How can a binder grip a surface where greasy side chains lie interspersed with charges of both signs? It has to cover the nonpolar patches without stranding the charges beside them away from water. That was the problem posed by a bacterial hemerythrin-like domain-containing protein, at a site made of helices and a short stretch of loop.

Here is the target: MRMPNHNIPERIGSAQHYEVLISKQEQICHRLELLADQLPDRIDTLAATTLADALYPTLRTCQDLEEAYVFPIILKWDRTLGPTVARLRAEHVEDEEHASVVAEAVTHFARSPRHADAERLGYLIRGLFQPLMRHSAFDRDIILPLYCRAGEPYS

And here is the starting binder, a nanobody: EVQLVESGGGVVQPGGSLRLSCAASGFTFSDYDMYWYRQAAGIERELIASIDPYELTDYVDSVKGRFTISRDNSENTMYLQMNSLRAEDTGLYYCAAFRVNPPTKRFYEYWGQGTLVTVSS

This is the structural model for those sequences.
């Protein structure tokens, strides 16, 4: 039997765990899109409130894992990624701030729906999920493969 | 003392069903992402399903449509409903809990000891 390539009993922070967190962030984006597409008409208040509550924690969990595990590891293997990681950290700050604004706006709208507010809310929601989907695609297509390579020979 | 205790494993025939439970104590269960892993003999442990505090779920392709993860925060328990079981589902099933502490950004992770599932004729 061959020895495992990763740390002892802990599997949190593995590439598979990171992929799961990216996937959950993508699911949030899809739900935001569905909500925005319902405006100004039919809105499911419970679904909107649940989405608002989940938005910030889902984002932060993926970002925190990247900043604590993923970024240090890929930088150790390739220091030339410094500017790329710096840009991704800046996007984390921007997306975090935007997510808080959107969550508050969705919650407020769900409690007091006003037709006049729906267009603005739709723009706020799209202003978050469109850049966030691009960020998530970069995580999945570029960063995740780098993390997989950086972890494999390191056992 | 933090504990995660799996139960519900056993021997079933192909096509059968089992429901696994993971009872948690010693931490605020409702704040944690929860995971099921399995380990077949001679193979590395694999993550098969996850559920977060807001019930967002994820599954590996090999179990999609057959397994359903759920949680009951009032009972501090996570479940895995396994239907249409196959021989390749045989293995030791572990639960795990994960959270980031926001003030320190330190990760916390806890593991159970596993429950055995055997799928055989």
């Amino acid at each position: 039997m061959r020895m495992p390539n990763h740390n002892i009993p802990e599997r949190i922070g593995s590439a598979q765990h990171y992929e799961v967190l990216i996937s959950k962030q993508e699911q949030i984006c899809h739900r935001l899109e569905l909500l925005a597409d319902q405006l100004p008409d039919r809105i499911d208040t419970l679904a909107a409130t649940t989405l608002a509550d989940a938005l910030y924690p889902t984002l932060r969990t993926c970002q925190d894992l990247e900043e604590a595990y993923v970024f240090p590891i890929i930088l150790k293997w390739d220091r030339t990624l410094g500017p790329t990681v710096a840009r991704l950290r800046a996007e984390h700050v921007e997306d975090e701030e935007h997510a808080s604004v959107v969550a508050e706006a969705v919650t407020h709208f769900a409690r007091s729906p006003r037709h006049a507010d729906a267009e603005r809310l739709g723009y706020l929601i799209r202003g978050l999920f469109q850049p966030l989907m691009r960020h998530s695609a970069f995580d999945r297509d570029i960063i995740l493969p780098l993390y997989c390579r950086a972890g494999e020979p390191y056992s | 003392e933090v504990q995660l205790v799996e139960s519900g494993g056993g021997v079933v025939q192909p096509g059968g069903s089992l429901r696994l439970s993971c009872a948690a104590s010693g931490f605020t269960f409702s704040d944690y992402d929860m995971y099921w892993y399995r380990q077949a003999a001679g193979i590395e442990r694999e993550l098969i399903a996850s559920i977060d505090p807001y019930e967002l779920t994820d599954y590996v392709d090999s179990v999609k449509g057959r397994f359903t993860i759920s949680r009951d925060n009032s009972e501090n328990t996570m479940y895995l409903q396994m239907n249409s079981l196959r021989a390749e589902d045989t293995g030791l099933y572990y639960c795990a809990a994960f959270r980031v502490n926001p003030p320190t950004k330190r990760f916390y992770e806890y593991w159970g000891q596993g429950t055995l599932v055997t799928v055989s004729s």

Residues are numbered sequentially along each chain, not by an antibody scheme. All structures and changes in binding came from computer prediction rather than laboratory measurement.

## Thr57 to Ile

The first mutant changed the binder's Thr57 to Ile, in CDR2, and gave a large predicted gain. Both residues hydrogen-bonded to target Gln27 through the backbone, so the contacts did not explain the benefit. This mutant became the working design.

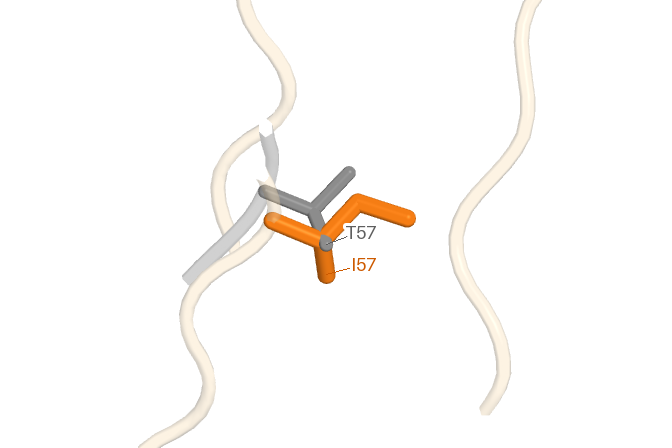
Thr57 to Ile, with the old side chain gray and the new one orange; target residues, blue in other close-ups, are too distant to appear. The close-ups each come from a single predicted structure, whose polar contacts are dashed; only those that persist from model to model count as bonds in the text.

## Tyr54 to Asn

Nearby in CDR2, changing Tyr54 to Asn was predicted to be very harmful. The tyrosine had rested against target Asp53, Ala54 and Pro57, and with Asn the binder could not be placed reliably. A small amide probably could not stand in for the broad ring. Tyr54 stayed.

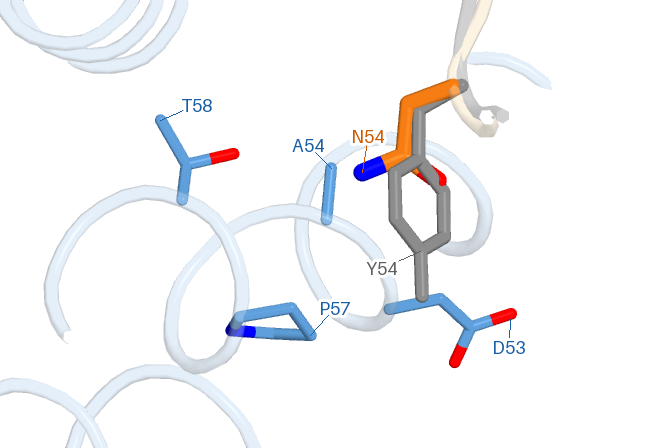
Tyr54 to Asn, laid onto the working design's pose, beside target Asp53, Ala54, Pro57 and Thr58.

## Phe98 to Leu

In CDR3, Phe98 to Leu was predicted to be harmless. Leucine kept the ring's contacts with target Ile12 and His17, though not Thr61, and some contacts shifted elsewhere. A sizeable nonpolar side chain seemed to suffice, but with nothing gained, the working design kept Phe.

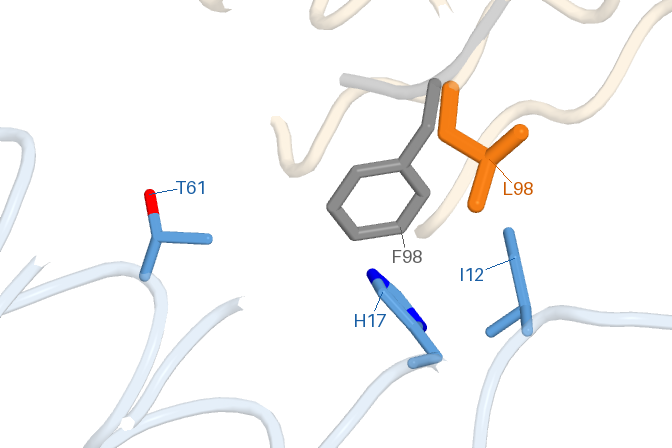
Phe98 to Leu, with target Ile12, His17 and Thr61.

## Asp52 to Pro

Changing Asp52 to Pro in CDR2 brought a large predicted loss and was dropped. Asp52 had lain against target Lys24, whereas the mutant had no dependable placement. Proline removes a negative charge and constrains the backbone, and either could have been responsible.

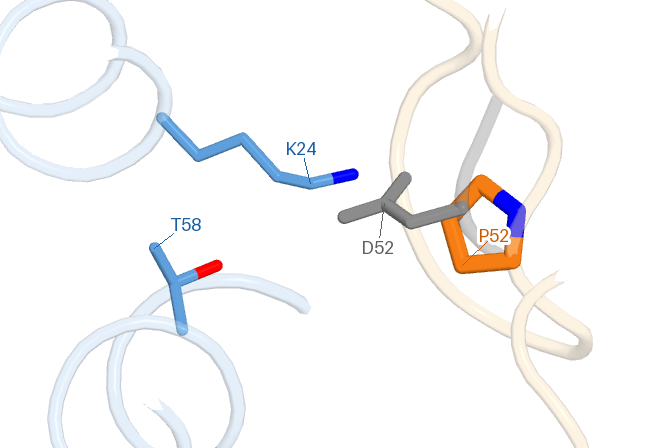
Asp52 to Pro, with target Lys24 and Thr58.

## Val100 to Arg and Lys105 to Arg

Two CDR3 replacements came together, Val100 to Arg and Lys105 to Arg, and the pair was predicted to be helpful. Val100 had touched target Thr61 and Asp64; Arg100 added a hydrogen bond to the former and a salt bridge to the latter. Lys105 had leaned on target Asp64, while Arg105 formed salt bridges with both Asp64 and Glu67.

Pairing with this acidic patch apparently outweighed having both arginines near the target's positive Arg60. Neither replacement could be credited alone, and both entered the working design.

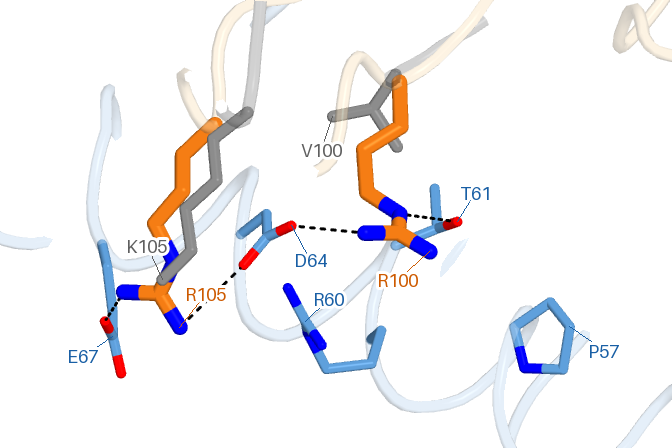
Val100 to Arg and Lys105 to Arg, with target Pro57, Arg60, Thr61, Asp64 and Glu67.

## Asp58 to Asn

Back in CDR2, Asp58 to Asn was predicted to be neutral. Asp had touched target Val20 and hydrogen-bonded to Ser23; Asn bonded to Gln27 instead. Meanwhile, target Lys24 traded its hydrogen bond with binder Ser50 for salt bridges with binder Asp33 and Asp52. These exchanges may have balanced out, and Asp58 was retained.

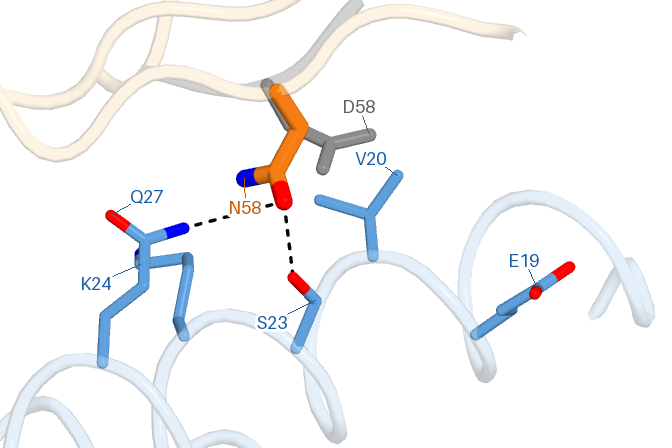
Asp58 to Asn, with target Glu19, Val20, Ser23, Lys24 and Gln27.

## Phe107 to Tyr

Phe107 to Tyr, in CDR3, was predicted to be harmful. Phenylalanine had nestled among target Ile12, Thr61, Asp64, Leu65 and Tyr69, but tyrosine held only Ile12 and Tyr69. The added hydroxyl probably fitted poorly in this largely nonpolar patch, and Phe stayed.

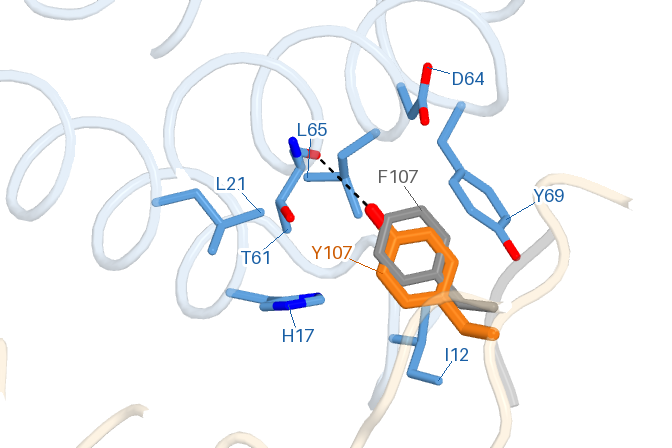
Phe107 to Tyr, with target residues including Ile12, Thr61, Asp64, Leu65 and Tyr69.

## Tyr54 to Ser

The next mutant changed Tyr54 to Ser in CDR2, at a large predicted loss. Where the ring had covered target Asp53, Ala54 and Pro57, serine only grazed Thr50, Asp53 and Ala54, and the binder shifted on the target. As with Asn, a small polar residue seemed unable to supply the packing surface. The mutant was set aside.

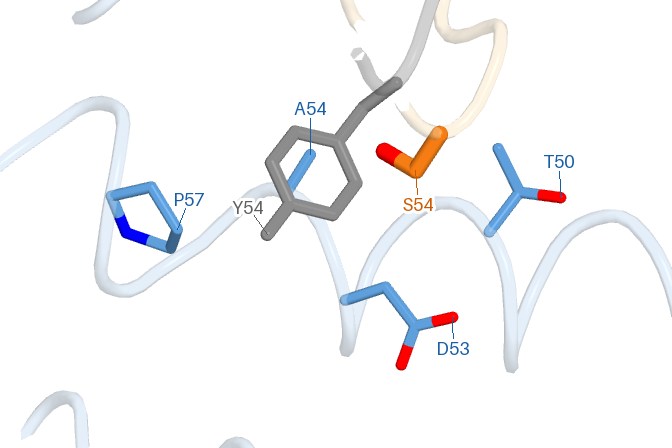
Tyr54 to Ser, with target Thr50, Asp53, Ala54 and Pro57.

## Tyr54 to Asn, with the arginines

Tyr54 to Asn then came up again, now alongside Arg100 and Arg105, and was predicted to be very harmful. Without the ring against target Asp53, Ala54 and Pro57, the binder's position was once more uncertain. The new CDR3 contacts apparently could not compensate, so Tyr54 remained.

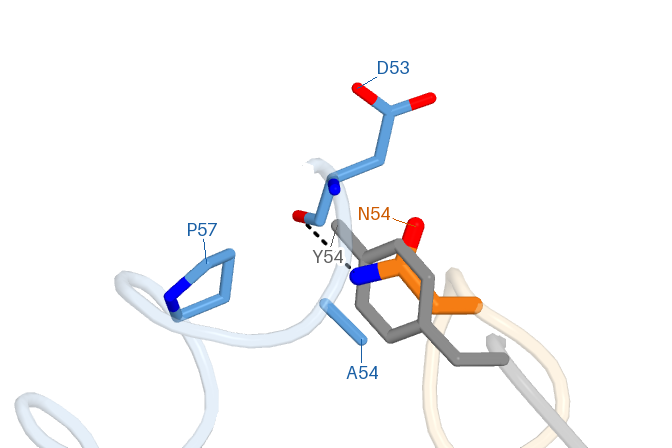
Tyr54 to Asn, with target Asp53, Ala54 and Pro57.

## Tyr108 to Thr

Changing Tyr108 to Thr in CDR3 produced a predicted gain and was carried forward. Both side chains merely brushed target Ile12, so the contacts offered no explanation. An effect on the loop's own shape was one possibility.

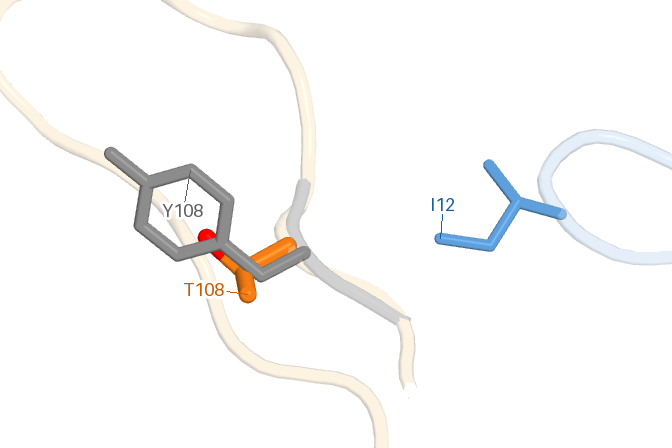
Tyr108 to Thr, with target Ile12.

## Glu55 to Asp

Glu55 to Asp, in CDR2, was predicted to be harmless. Either acid made only glancing contact with target Arg31, and shortening a peripheral side chain while keeping its charge presumably disturbed little. The working design kept Glu.

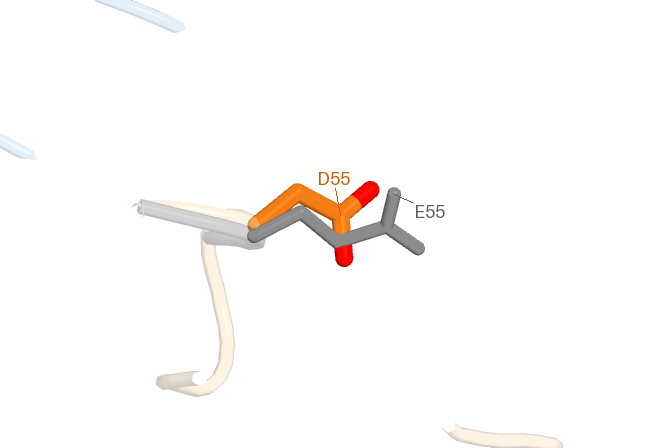
Glu55 to Asp, with no target residue near enough to be drawn.

## Arg105 to Asn

A predicted loss followed the change of Arg105 to Asn in CDR3. Arginine had lain along target Asp64 and Glu67, forming a salt bridge with Asp64; asparagine scarcely reached Asp64 and Ala68. This suggested that length, positive charge or both mattered, without showing whether Arg surpassed the original Lys. Arg105 stayed.

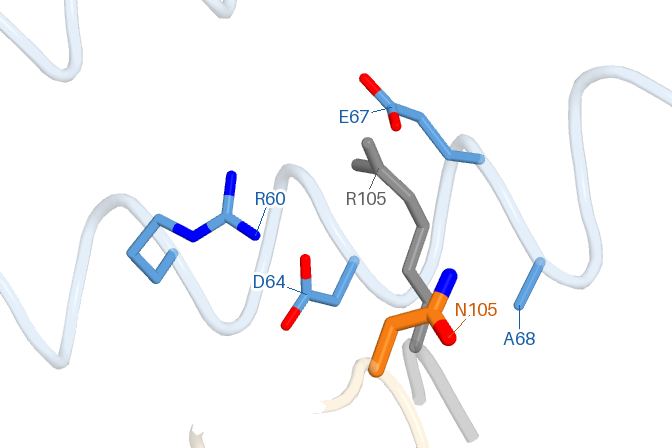
Arg105 to Asn, with target Arg60, Asp64, Glu67 and Ala68.

## Tyr35 to Trp

In CDR1, Tyr35 to Trp was predicted to be harmful. Tyrosine had both touched target His17 and hydrogen-bonded to it. Tryptophan contacted His17 and Val20 but lost the bond, while binder Trp111 moved its contact from target Arg11 to Glu10. The larger ring seemed a poor trade for a well-placed hydroxyl, and Tyr was kept.

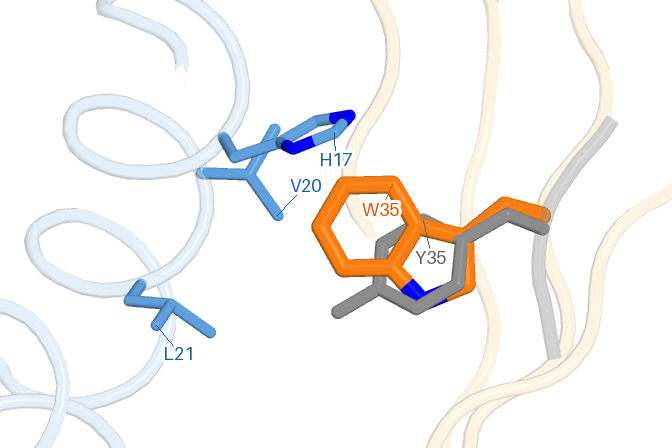
Tyr35 to Trp, with target His17, Val20 and Leu21.

## Arg106 to Asn

Arg106 to Asn, in CDR3, left predicted binding about the same and was not adopted. Arginine had only skimmed target Ala68 and Tyr69, and asparagine skimmed Ala68. Unlike its neighbor at 105, this arginine had no salt bridge with the target to lose, which may explain the tolerance.

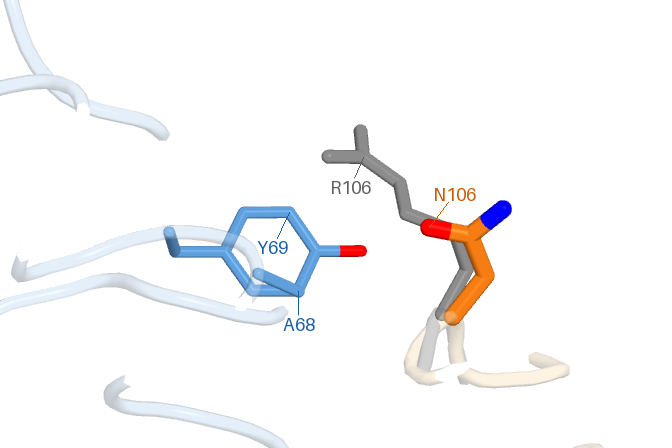
Arg106 to Asn, with target Ala68 and Tyr69.

## Phe98 to Ser

Changing Phe98 to Ser in CDR3 led to a predicted loss. Serine still touched target Ile12 but no longer His17, and binder Arg105 lost its contact with target Glu67. Since leucine had reached His17 and been tolerated, nonpolar bulk seemed more important here than aromaticity. Phe98 remained.

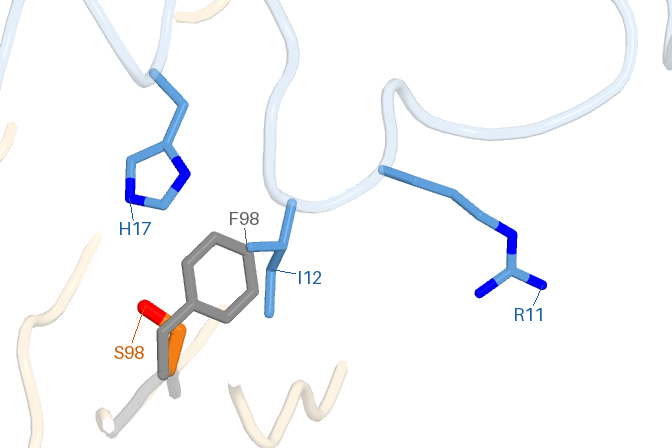
Phe98 to Ser, with target Arg11, Ile12 and His17.

## Asp33 to Asn

Asp33 to Asn, in CDR1, was predicted to be very harmful and was discarded. Asp had only lightly touched target Leu21 and Thr61, and Asn just Leu21, which hardly explained so large an effect. Elsewhere, binder Tyr37 displaced Tyr35 as the hydrogen-bond partner of target His17, and binder Arg105 lost its packing against target Asp64 and Glu67. The acid may therefore have helped organize the wider interface.

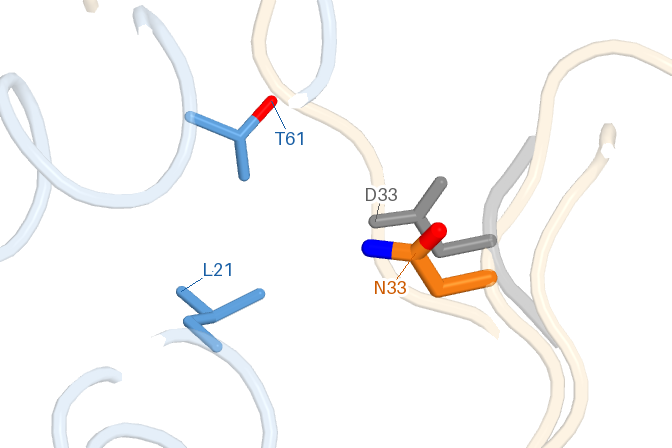
Asp33 to Asn, with target Leu21 and Thr61.

## What the predictions favored

The best design of the series combined Thr57 to Ile, Val100 to Arg, Lys105 to Arg and Tyr108 to Thr. It showed a large predicted gain over the start, and its interface was modelled with confidence.

Here is its sequence: EVQLVESGGGVVQPGGSLRLSCAASGFTFSDYDMYWYRQAAGIERELIASIDPYELIDYVDSVKGRFTISRDNSENTMYLQMNSLRAEDTGLYYCAAFRRNPPTRRFTEYWGQGTLVTVSS

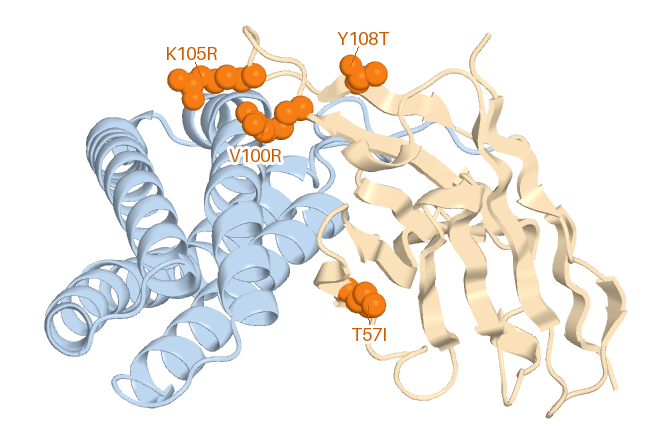
The whole final complex, with the target pale blue, the binder pale orange and the side chains that differ from the start as orange spheres.

So what did this target want from a binder? For packing, the predictions favored Tyr54 against the target helix around Pro57, a bulky nonpolar residue at 98 against target Ile12 and His17, and Phe107 beside target Leu65 and Tyr69. For polar contacts, they favored Tyr35 bonded to target His17, and long, positive side chains at 100 and 105 facing the target's acidic Asp64 and Glu67. They also preferred Asp33, Ile57 and Thr108 in the binder, for reasons the direct contacts left unclear.

Binder positions 55, 58 and 106 tolerated the replacements tried. The changes to avoid, according to the predictions, were small polar residues at 54, 98 or 105, proline at 52, tryptophan at 35, an added hydroxyl at 107, and a neutral amide in place of the acid at 33.